# Editing a nanobody against a cellobiose-specific IIA component

The target is component IIA of a cellobiose-specific phosphotransferase system from Halobacteroidaceae, possibly just one domain of the protein. The site is a helical surface with many charged and polar side chains.

Target sequence: MSQQVNLNKVAFNITLHGGNAKDLAHDALKAAKEGNNERAENLLEEAREEFNKGHEVQSQAMKQDDKEDKVYTNMLLAHAMDHLMAAKSEMVLIEELIELHQKVEG

Starting nanobody: QVQLVETGGGLVQAGGSLRLSCATSGFDISKFPLGWYRQAPGKERELVASISSRGRTNYADSVKGRFTISRDNAKNTISLEMNSLKPDDTAVYYCNIVGLEDIFGDNWGQGTQVTVSS

Predicted complex (target, then binder):
């Protein structure tokens, strides 16, 4: 059915945006370690925007779950959601690391 | 359900001005970069202006200096001020969340027609 194509696209986008958020957060940490706090904050804004995009895709997928799905489709989406939550966890820790680095340097 | 409703289009003479508005619902506008797109007949839809969650703006070269995008998170709206309009600006204008166009492609609004006469 056409629903499975939409779910694959959803899972891909959740994974993409989650990965982007994680990468941008690591870039922000690197910028902070180099003393570029303005660039670090801009990269954190971009990371939060990317995470919010992945989360919105996940939220819309949950609202559209009104029929039974194949195990493959549900498992692919579950994997994408786990990836997004791992990215969130990394972002939270990275934000704390940036704050700690600034206190140590300052 | 993300919903995006464009208004403010019309017929205007070259050199004229228009202000487009986009009413949004179904999501927290403050969390996302938003943009205005346009599609002329026979052309692909193109991003002409975007604004980040913190208010940073970007413009296509073809509209830079003439168009201004803004957001009002309290009203759940974004706007596009269009000045010094040219016949080449004639298109249907749409708004959307930048980077989520593919997911919300079925949810594109009807758009608002802008027609610039010479």
């Amino acid at each position: 059915m056409s629903q499975q194509v939409n779910l694959n696209k959803v899972a891909f986008n959740i994974t993409l945006h989650g990965g982007n958020a994680k990468d941008l957060a690591h870039d922000a940490l690197k910028a902070a370690k180099e003393g570029n706090n303005e660039r670090a904050e801009n990269l954190l804004e971009e990371a939060r925007e990317e995470f919010n995009k992945g989360h919105e895709v996940q939220s819309q997928a949950m609202k559209q779950d009104d029929k039974e799905d194949k195990v493959y489709t549900n498992m692919l989406l579950a994997h994408a959601m786990d990836h997004l939550m791992a990215a969130k966890s990394e972002m939270v820790l990275i934000e704390e690391l940036i704050e700690l680095h600034q206190k140590v340097e300052g | 359900q993300v919903q995006l409703v464009e208004t403010g289009g019309g017929l205007v003479q070259a050199g004229g001005s228009l202000r487009l508005s986009c009413a949004t619902s179904g999501f927290d506008i403050s969390k996302f970069p938003l943009g205005w797109y346009r599609q002329a007949p026979g052309k692909e839809r193109e991003l002409v202006a975007s604004i980040s969650s913190r208010g940073r703006t970007n413009y296509a070269d073809s509209v830079k200096g003439r168009f201004t995008i803004s957001r009002d998170n309290a009203k759940n709206t974004i706007s596009l001020e269009m000045n010094s309009l040219k016949p080449d600006d004639t298109a249907v204008y749409y708004c959307n969340i930048v980077g989520l166009e593919d997911i919300f492609g079925d949810n594109w609004g009807q758009g608002t027609q802008v027609t610039v006469s010479s």

All structures and binding changes here are computed predictions, and none has been observed in an experiment. Residues are numbered sequentially along each chain, without an antibody numbering scheme. Each mutant is compared with the baseline, the best design so far. Edits are always to the binder, whose loops are CDR1, CDR2 and CDR3. The first baseline is the starting nanobody, which has no reliable placement on the target.

## Ser52 to Arg and Arg54 to Lys

Do Ser52 to Arg and Arg54 to Lys bring about stronger predicted binding? Yes, and this mutant becomes the baseline.

The nanobody now settles into a pose, with both CDR2 positions facing glutamates. Arg52 lies against the target's Glu46 and Glu49, forming a salt bridge with Glu49. Lys54 pairs with target Glu41 and makes a backbone hydrogen bond to Glu45, although the like-charged Arg48 is close. Charge complementarity probably helps, but neither edit can be credited alone.

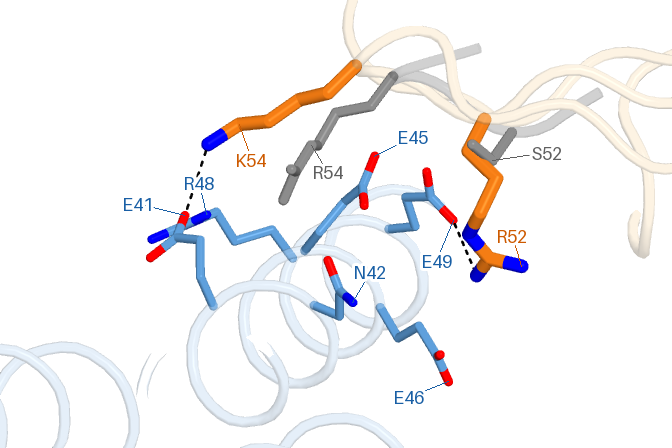
Ser52 to Arg and Arg54 to Lys near target Glu41, Glu45, Glu46, Arg48 and Glu49, with old side chains gray, new ones orange and target residues blue. In every panel, a dashed line is a polar contact in that particular model; only those that persist from model to model count as bonds in the text.

## Lys31 to Arg and Lys54 to Arg

If we introduce Lys31 to Arg and Lys54 to Arg, does predicted binding go down? Yes, it drops sharply.

In the baseline, Lys31 of CDR1 rests on target Asn52 and makes a backbone hydrogen bond to it, while Lys54 pairs with Glu41. The mutant keeps both charges yet has no dependable pose. Side-chain shape may matter, since arginine's broad tip could fit poorly beside target Arg48.

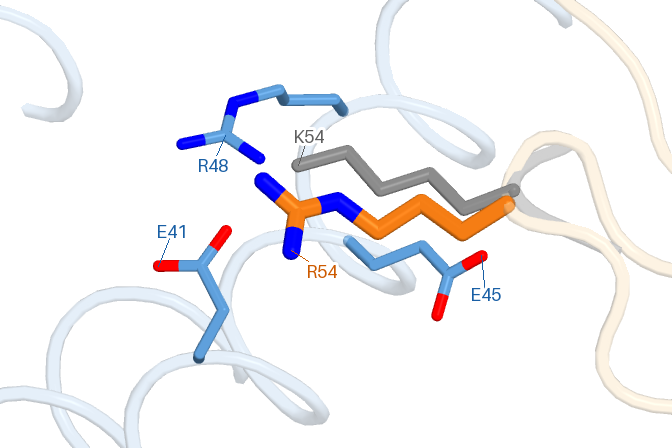
Lys54 to Arg, overlaid on the baseline pose beside target Glu41, Glu45 and Arg48.

## Arg52 to Asn and Ser53 to Pro

Are Arg52 to Asn and Ser53 to Pro predicted to weaken or strengthen binding? They weaken it greatly.

Arg52 forms a salt bridge with target Glu49, and Ser53 hydrogen bonds to Glu45 and Glu49. Asparagine has no charge, and proline has neither a hydroxyl nor a backbone NH to donate. Either loss could explain why the model no longer places the binder confidently.

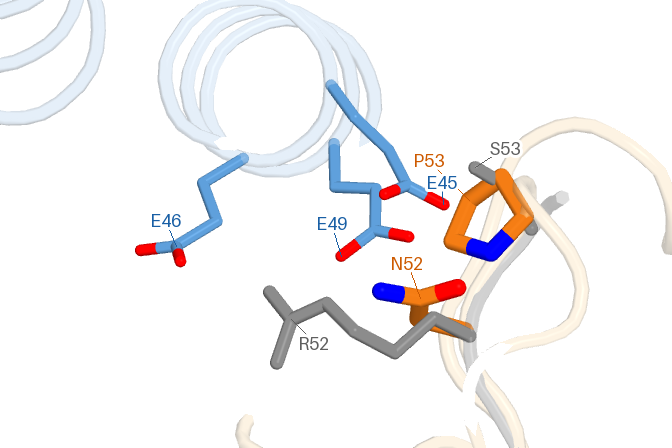
Arg52 to Asn and Ser53 to Pro, overlaid on the baseline pose near target Glu45, Glu46 and Glu49.

## Ser53 to Lys and Phe104 to Asp

Is the mutant with Ser53 to Lys and Phe104 to Asp a stronger binder in the model? No, it is far weaker, with no clear pose.

Phe104 in CDR3 normally covers the target's Val5, Val57, Gln60 and Ala61, a largely nonpolar patch where aspartate would be costly to bury. Lysine at 53 suits the nearby glutamates in charge but may be too long for serine's place.

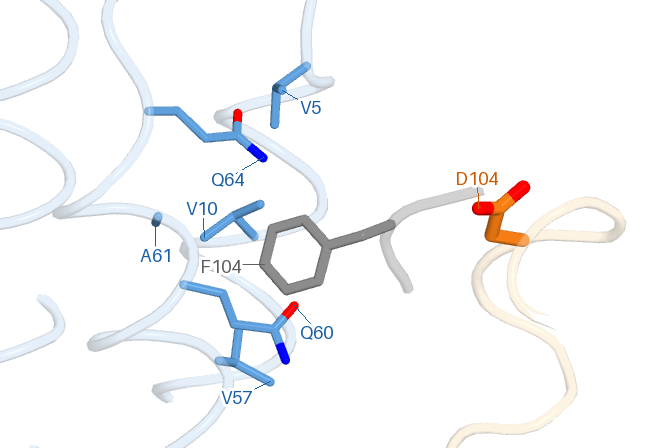
Phe104 to Asp, overlaid on the baseline pose among target Val5, Val10, Val57, Gln60, Ala61 and Gln64.

## Pro33 to Asn and Ser53 to Val

Do Pro33 to Asn and Ser53 to Val lead to stronger predicted binding? No, binding weakens severely and the placement becomes uncertain.

The baseline's Pro33, in CDR1, sits against target Glu49 and Lys53. Asparagine replaces its rigid ring, while valine removes the Ser53 hydroxyl that bonds to the glutamates. A nonpolar group beside those carboxylates is a plausible cause, though the edits cannot be separated.

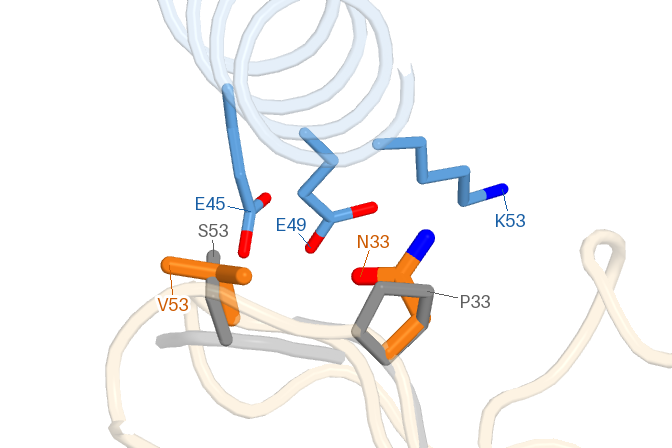
Pro33 to Asn and Ser53 to Val, overlaid on the baseline pose near target Glu45, Glu49 and Lys53.

## Arg52 to Gly and Lys54 to Arg

If we make Arg52 to Gly and Lys54 to Arg, does modelled binding fall? Yes, steeply, and no convincing pose remains.

Glycine removes the side chain that reaches target Glu46 and Glu49, and may loosen CDR2. Arginine again replaces the lysine paired with Glu41. Every design so far with Arg54 lacks a pose, but each also differs from the baseline elsewhere.

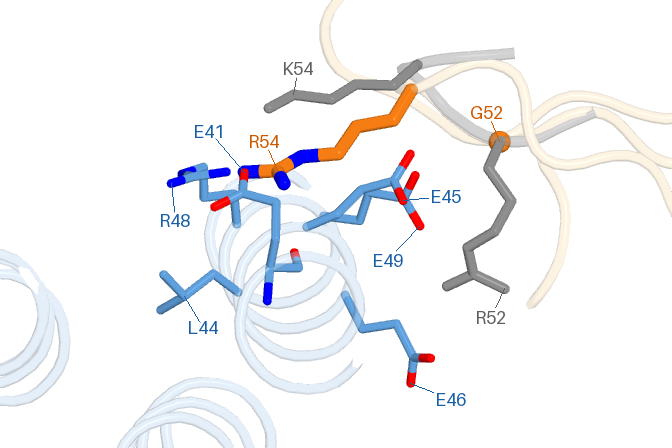
Arg52 to Gly and Lys54 to Arg, overlaid on the baseline pose near target Glu41, Glu45, Glu46, Arg48 and Glu49.

## Lys31 to Leu and Ser53 to His

Do Lys31 to Leu and Ser53 to His weaken or strengthen predicted binding? They weaken it by a wide margin.

The model cannot settle on a pose. Leucine puts a nonpolar side chain where Lys31 meets the polar target Asn52. Histidine can hydrogen bond, but its ring may crowd the space that Ser53 occupies against target Glu45 and Glu49.

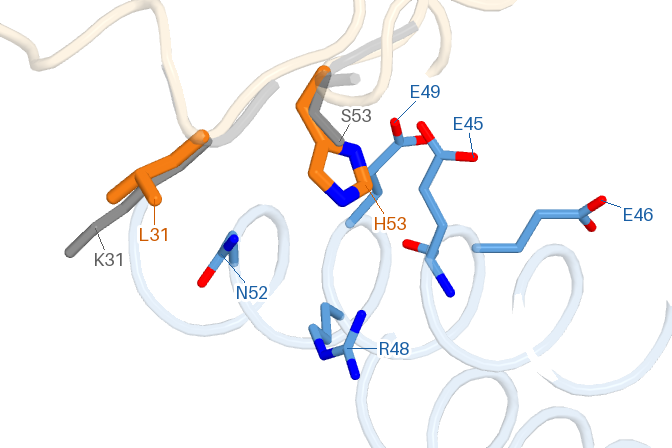
Lys31 to Leu and Ser53 to His, overlaid on the baseline pose near target Glu45, Glu49 and Asn52.

## Ser53 to Tyr and Asp102 to Lys

Is the mutant with Ser53 to Tyr and Asp102 to Lys expected to bind more strongly? No, much more weakly, and its position is unresolved.

Tyrosine keeps a hydroxyl but probably holds it too far out to reproduce serine's bonds to the target glutamates. Asp102 in CDR3 makes a backbone hydrogen bond to target Lys9, so reversing its charge could add repulsion.

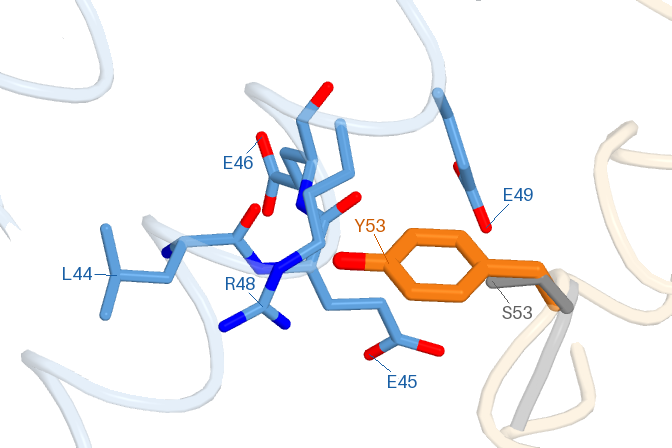
Ser53 to Tyr, overlaid on the baseline pose near target Glu45, Arg48 and Glu49.

## Gly55 to Asp and Phe104 to Ile

Do Gly55 to Asp and Phe104 to Ile improve predicted binding? No, it becomes far weaker, without a trustworthy pose.

Gly55 in CDR2 only grazes target Glu45, and aspartate would bring a like charge toward it. Isoleucine keeps position 104 nonpolar but may not span the patch around target Val57 and Ala61 as the phenyl ring does.

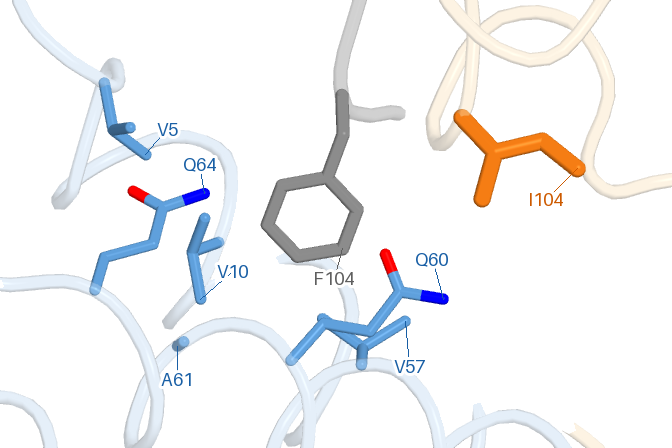
Phe104 to Ile, overlaid on the baseline pose near target Val5, Val57, Gln60 and Ala61.

## Phe27 to Val and Phe32 to Glu

With Phe27 to Val and Phe32 to Glu, does computed binding go down? Yes, a long way, and the pose is lost.

Phe27 has no consistent target contact, though it may support the shape of CDR1. Phe32 lies across target Asn52, Lys53 and Glu56. Glutamate gives up that flat packing surface and may be repelled by Glu56.

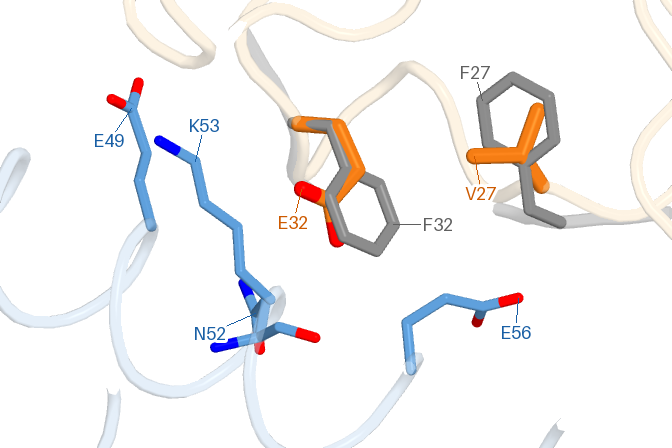
Phe27 to Val and Phe32 to Glu, overlaid on the baseline pose near target Asn52, Lys53 and Glu56.

## Phe32 to Trp and Gly55 to Val

Are Phe32 to Trp and Gly55 to Val expected to weaken or strengthen binding? They weaken it heavily, leaving no reliable placement.

Tryptophan stays aromatic but may be too large for the spot on target Asn52, Lys53 and Glu56. Valine adds bulk near target Glu45 and restricts a backbone that may need glycine's freedom.

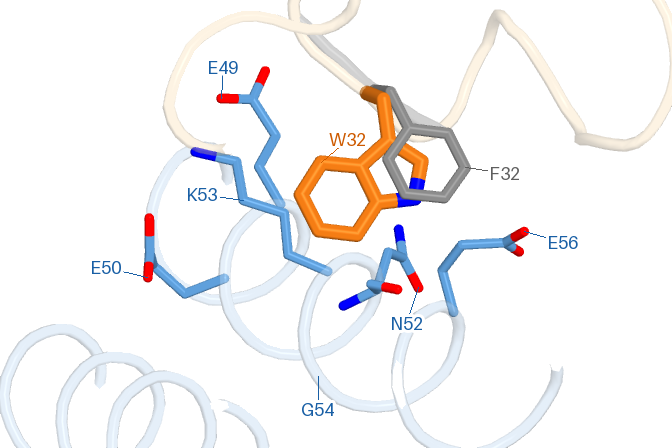
Phe32 to Trp, overlaid on the baseline pose near target Glu49, Asn52, Lys53 and Glu56.

## Arg56 to Tyr and Leu100 to Val

Is the mutant with Arg56 to Tyr and Leu100 to Val a stronger predicted binder? No, it is weaker, though the drop is less severe than the preceding ones.

Its pose is also uncertain. Arg56 in CDR2 contacts target Asn42 and forms a salt bridge with Glu45, which tyrosine cannot do. Leu100 in CDR3 rests on target Lys53 and Glu56, and the shorter valine may reach them less well.

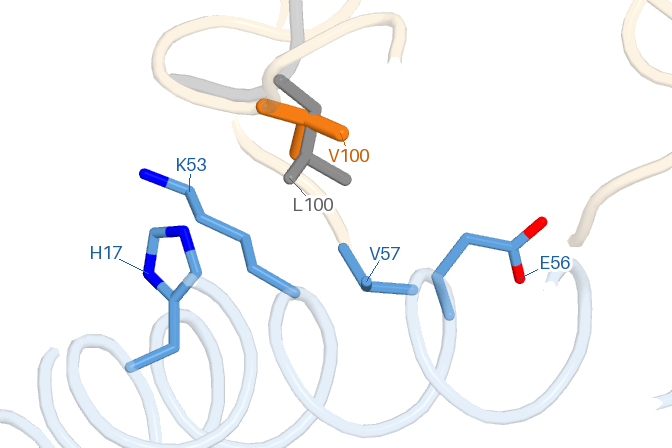
Leu100 to Val near target His17, Lys53, Glu56 and Val57.

## Phe32 to Arg and Arg52 to Lys

Do Phe32 to Arg and Arg52 to Lys produce stronger binding in the model? No, far weaker binding, with no settled pose.

Arginine at 32 replaces the ring that covers target Lys53 with a like charge. Lysine at 52 stays positive but may not engage target Glu46 and Glu49 as arginine's broader tip does.

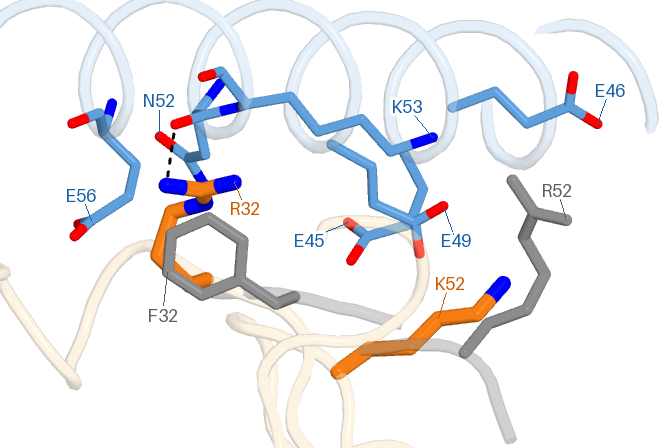
Phe32 to Arg and Arg52 to Lys near target Glu46, Glu49, Asn52, Lys53 and Glu56.

## Pro33 to Gln and Leu100 to Lys

If we introduce Pro33 to Gln and Leu100 to Lys, does predicted binding go down? No, it goes up, and both edits join the baseline.

Pro33 packed against target Glu49 and Lys53, whereas Gln33 only brushes Glu49. Likewise, Lys100 trades leucine's packing for light contact with target Lys53, Glu56 and Gln60. These looser contacts do not explain the gain.

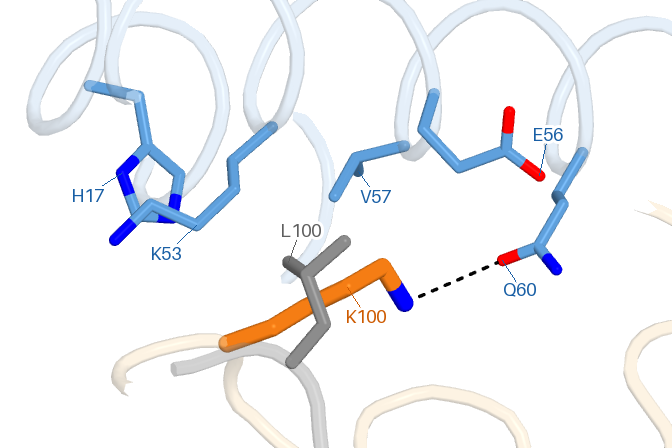
Leu100 to Lys near target Lys53, Glu56, Val57 and Gln60.

## Arg52 to Gly and Lys100 to Ile

Do Arg52 to Gly and Lys100 to Ile weaken or strengthen modelled binding? They weaken it drastically, and the binder loses its defined position.

In this baseline, Arg52 forms salt bridges with target Glu46 and Glu49, which glycine cannot replace. Lys100 is only lightly engaged, so losing arginine seems the likelier cause, although isoleucine may contribute.

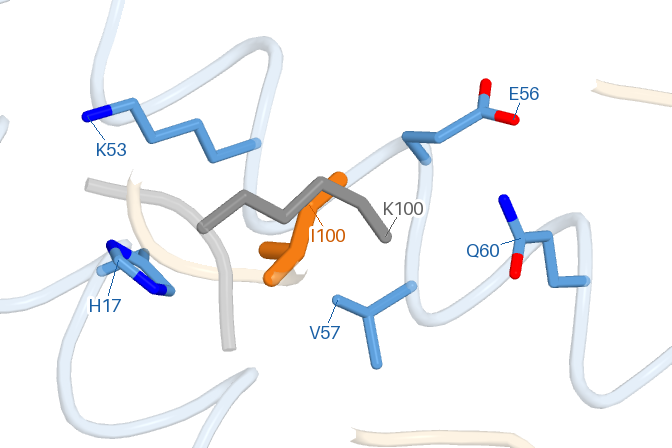
Lys100 to Ile near target Lys53, Glu56, Val57 and Gln60.

## Ser53 to Thr and Lys100 to Phe

Is the mutant with Ser53 to Thr and Lys100 to Phe predicted to be a stronger binder? Yes, and it becomes the baseline.

Thr53 preserves serine's backbone and side-chain hydrogen bonds to target Glu49. Phe100 replaces glancing contacts with packing on target Lys53, Glu56 and Val57. Nearby, the binder's Ile103 leaves target Val57 and gains Val10, while Phe104 loses Val5 and Val57. The new ring's packing may drive the gain, but threonine could share in it.

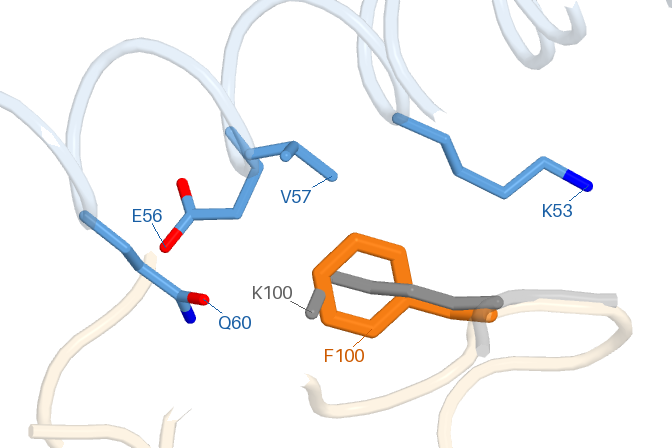
Lys100 to Phe near target Lys53, Glu56, Val57 and Gln60.

## Thr53 to Val and Arg56 to Lys

Do Thr53 to Val and Arg56 to Lys bring about stronger predicted binding? No, it weakens greatly, although a pose survives.

Val53 still packs on target Glu49 and makes backbone hydrogen bonds to it and now to Glu45, but the hydroxyl's bond is gone. Arg56 packed on target Asn42 and formed salt bridges with Glu45 and Glu46, whereas Lys56 merely skims Asn42. The binder's Ile103 regains target Val57, which apparently cannot offset these polar losses.

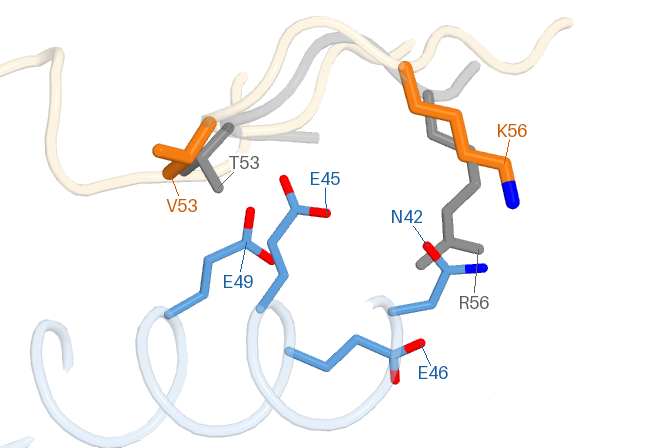
Thr53 to Val and Arg56 to Lys near target Asn42, Glu45, Glu46 and Glu49.

## What this target wants from a binder

The best design carries Gln33, Arg52, Thr53, Lys54 and Phe100 as its changes from the start. It is predicted to bind far better than the starting nanobody, with moderate confidence in the interface.

Final nanobody: QVQLVETGGGLVQAGGSLRLSCATSGFDISKFQLGWYRQAPGKERELVASIRTKGRTNYADSVKGRFTISRDNAKNTISLEMNSLKPDDTAVYYCNIVGFEDIFGDNWGQGTQVTVSS

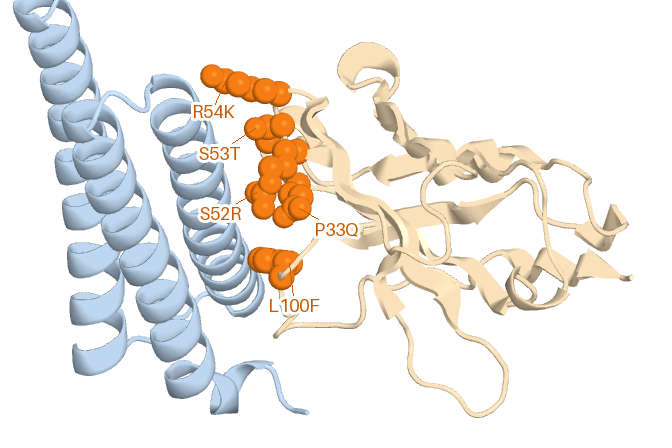
The final complex, with the target pale blue, the binder pale orange and side chains that differ from the start as orange spheres.

Because the edits come in pairs, preferences at single positions are inferences. In CDR2, the predictions favor positive side chains facing the target's glutamates: Arg52 for Glu49, Lys54 for Glu41, and Arg56 for Glu45 and Glu46. Among them, position 53 suits a small hydroxyl-bearing residue, serine or threonine, that bonds to Glu49, and position 55 is best left as glycine.

In CDR1, they favor Lys31 against target Asn52 and Phe32 across Asn52, Lys53 and Glu56. In CDR3, they favor nonpolar packing: Phe100 on target Lys53, Glu56 and Val57, Ile103 on Lys9, Val10 and Asn13, and Phe104 on Val10, Gln60, Ala61 and Gln64. The binder's Val98 and Gly99 add backbone hydrogen bonds to target Lys53, and Glu101 pairs with target Lys9.

The predictions argue against bulky or nonpolar residues at binder position 53, removing the charge at 52 or 56, and replacing Phe32 or Phe104. They also caution against treating lysine and arginine as interchangeable, since every mutant of the posed design that swaps one for the other fares much worse.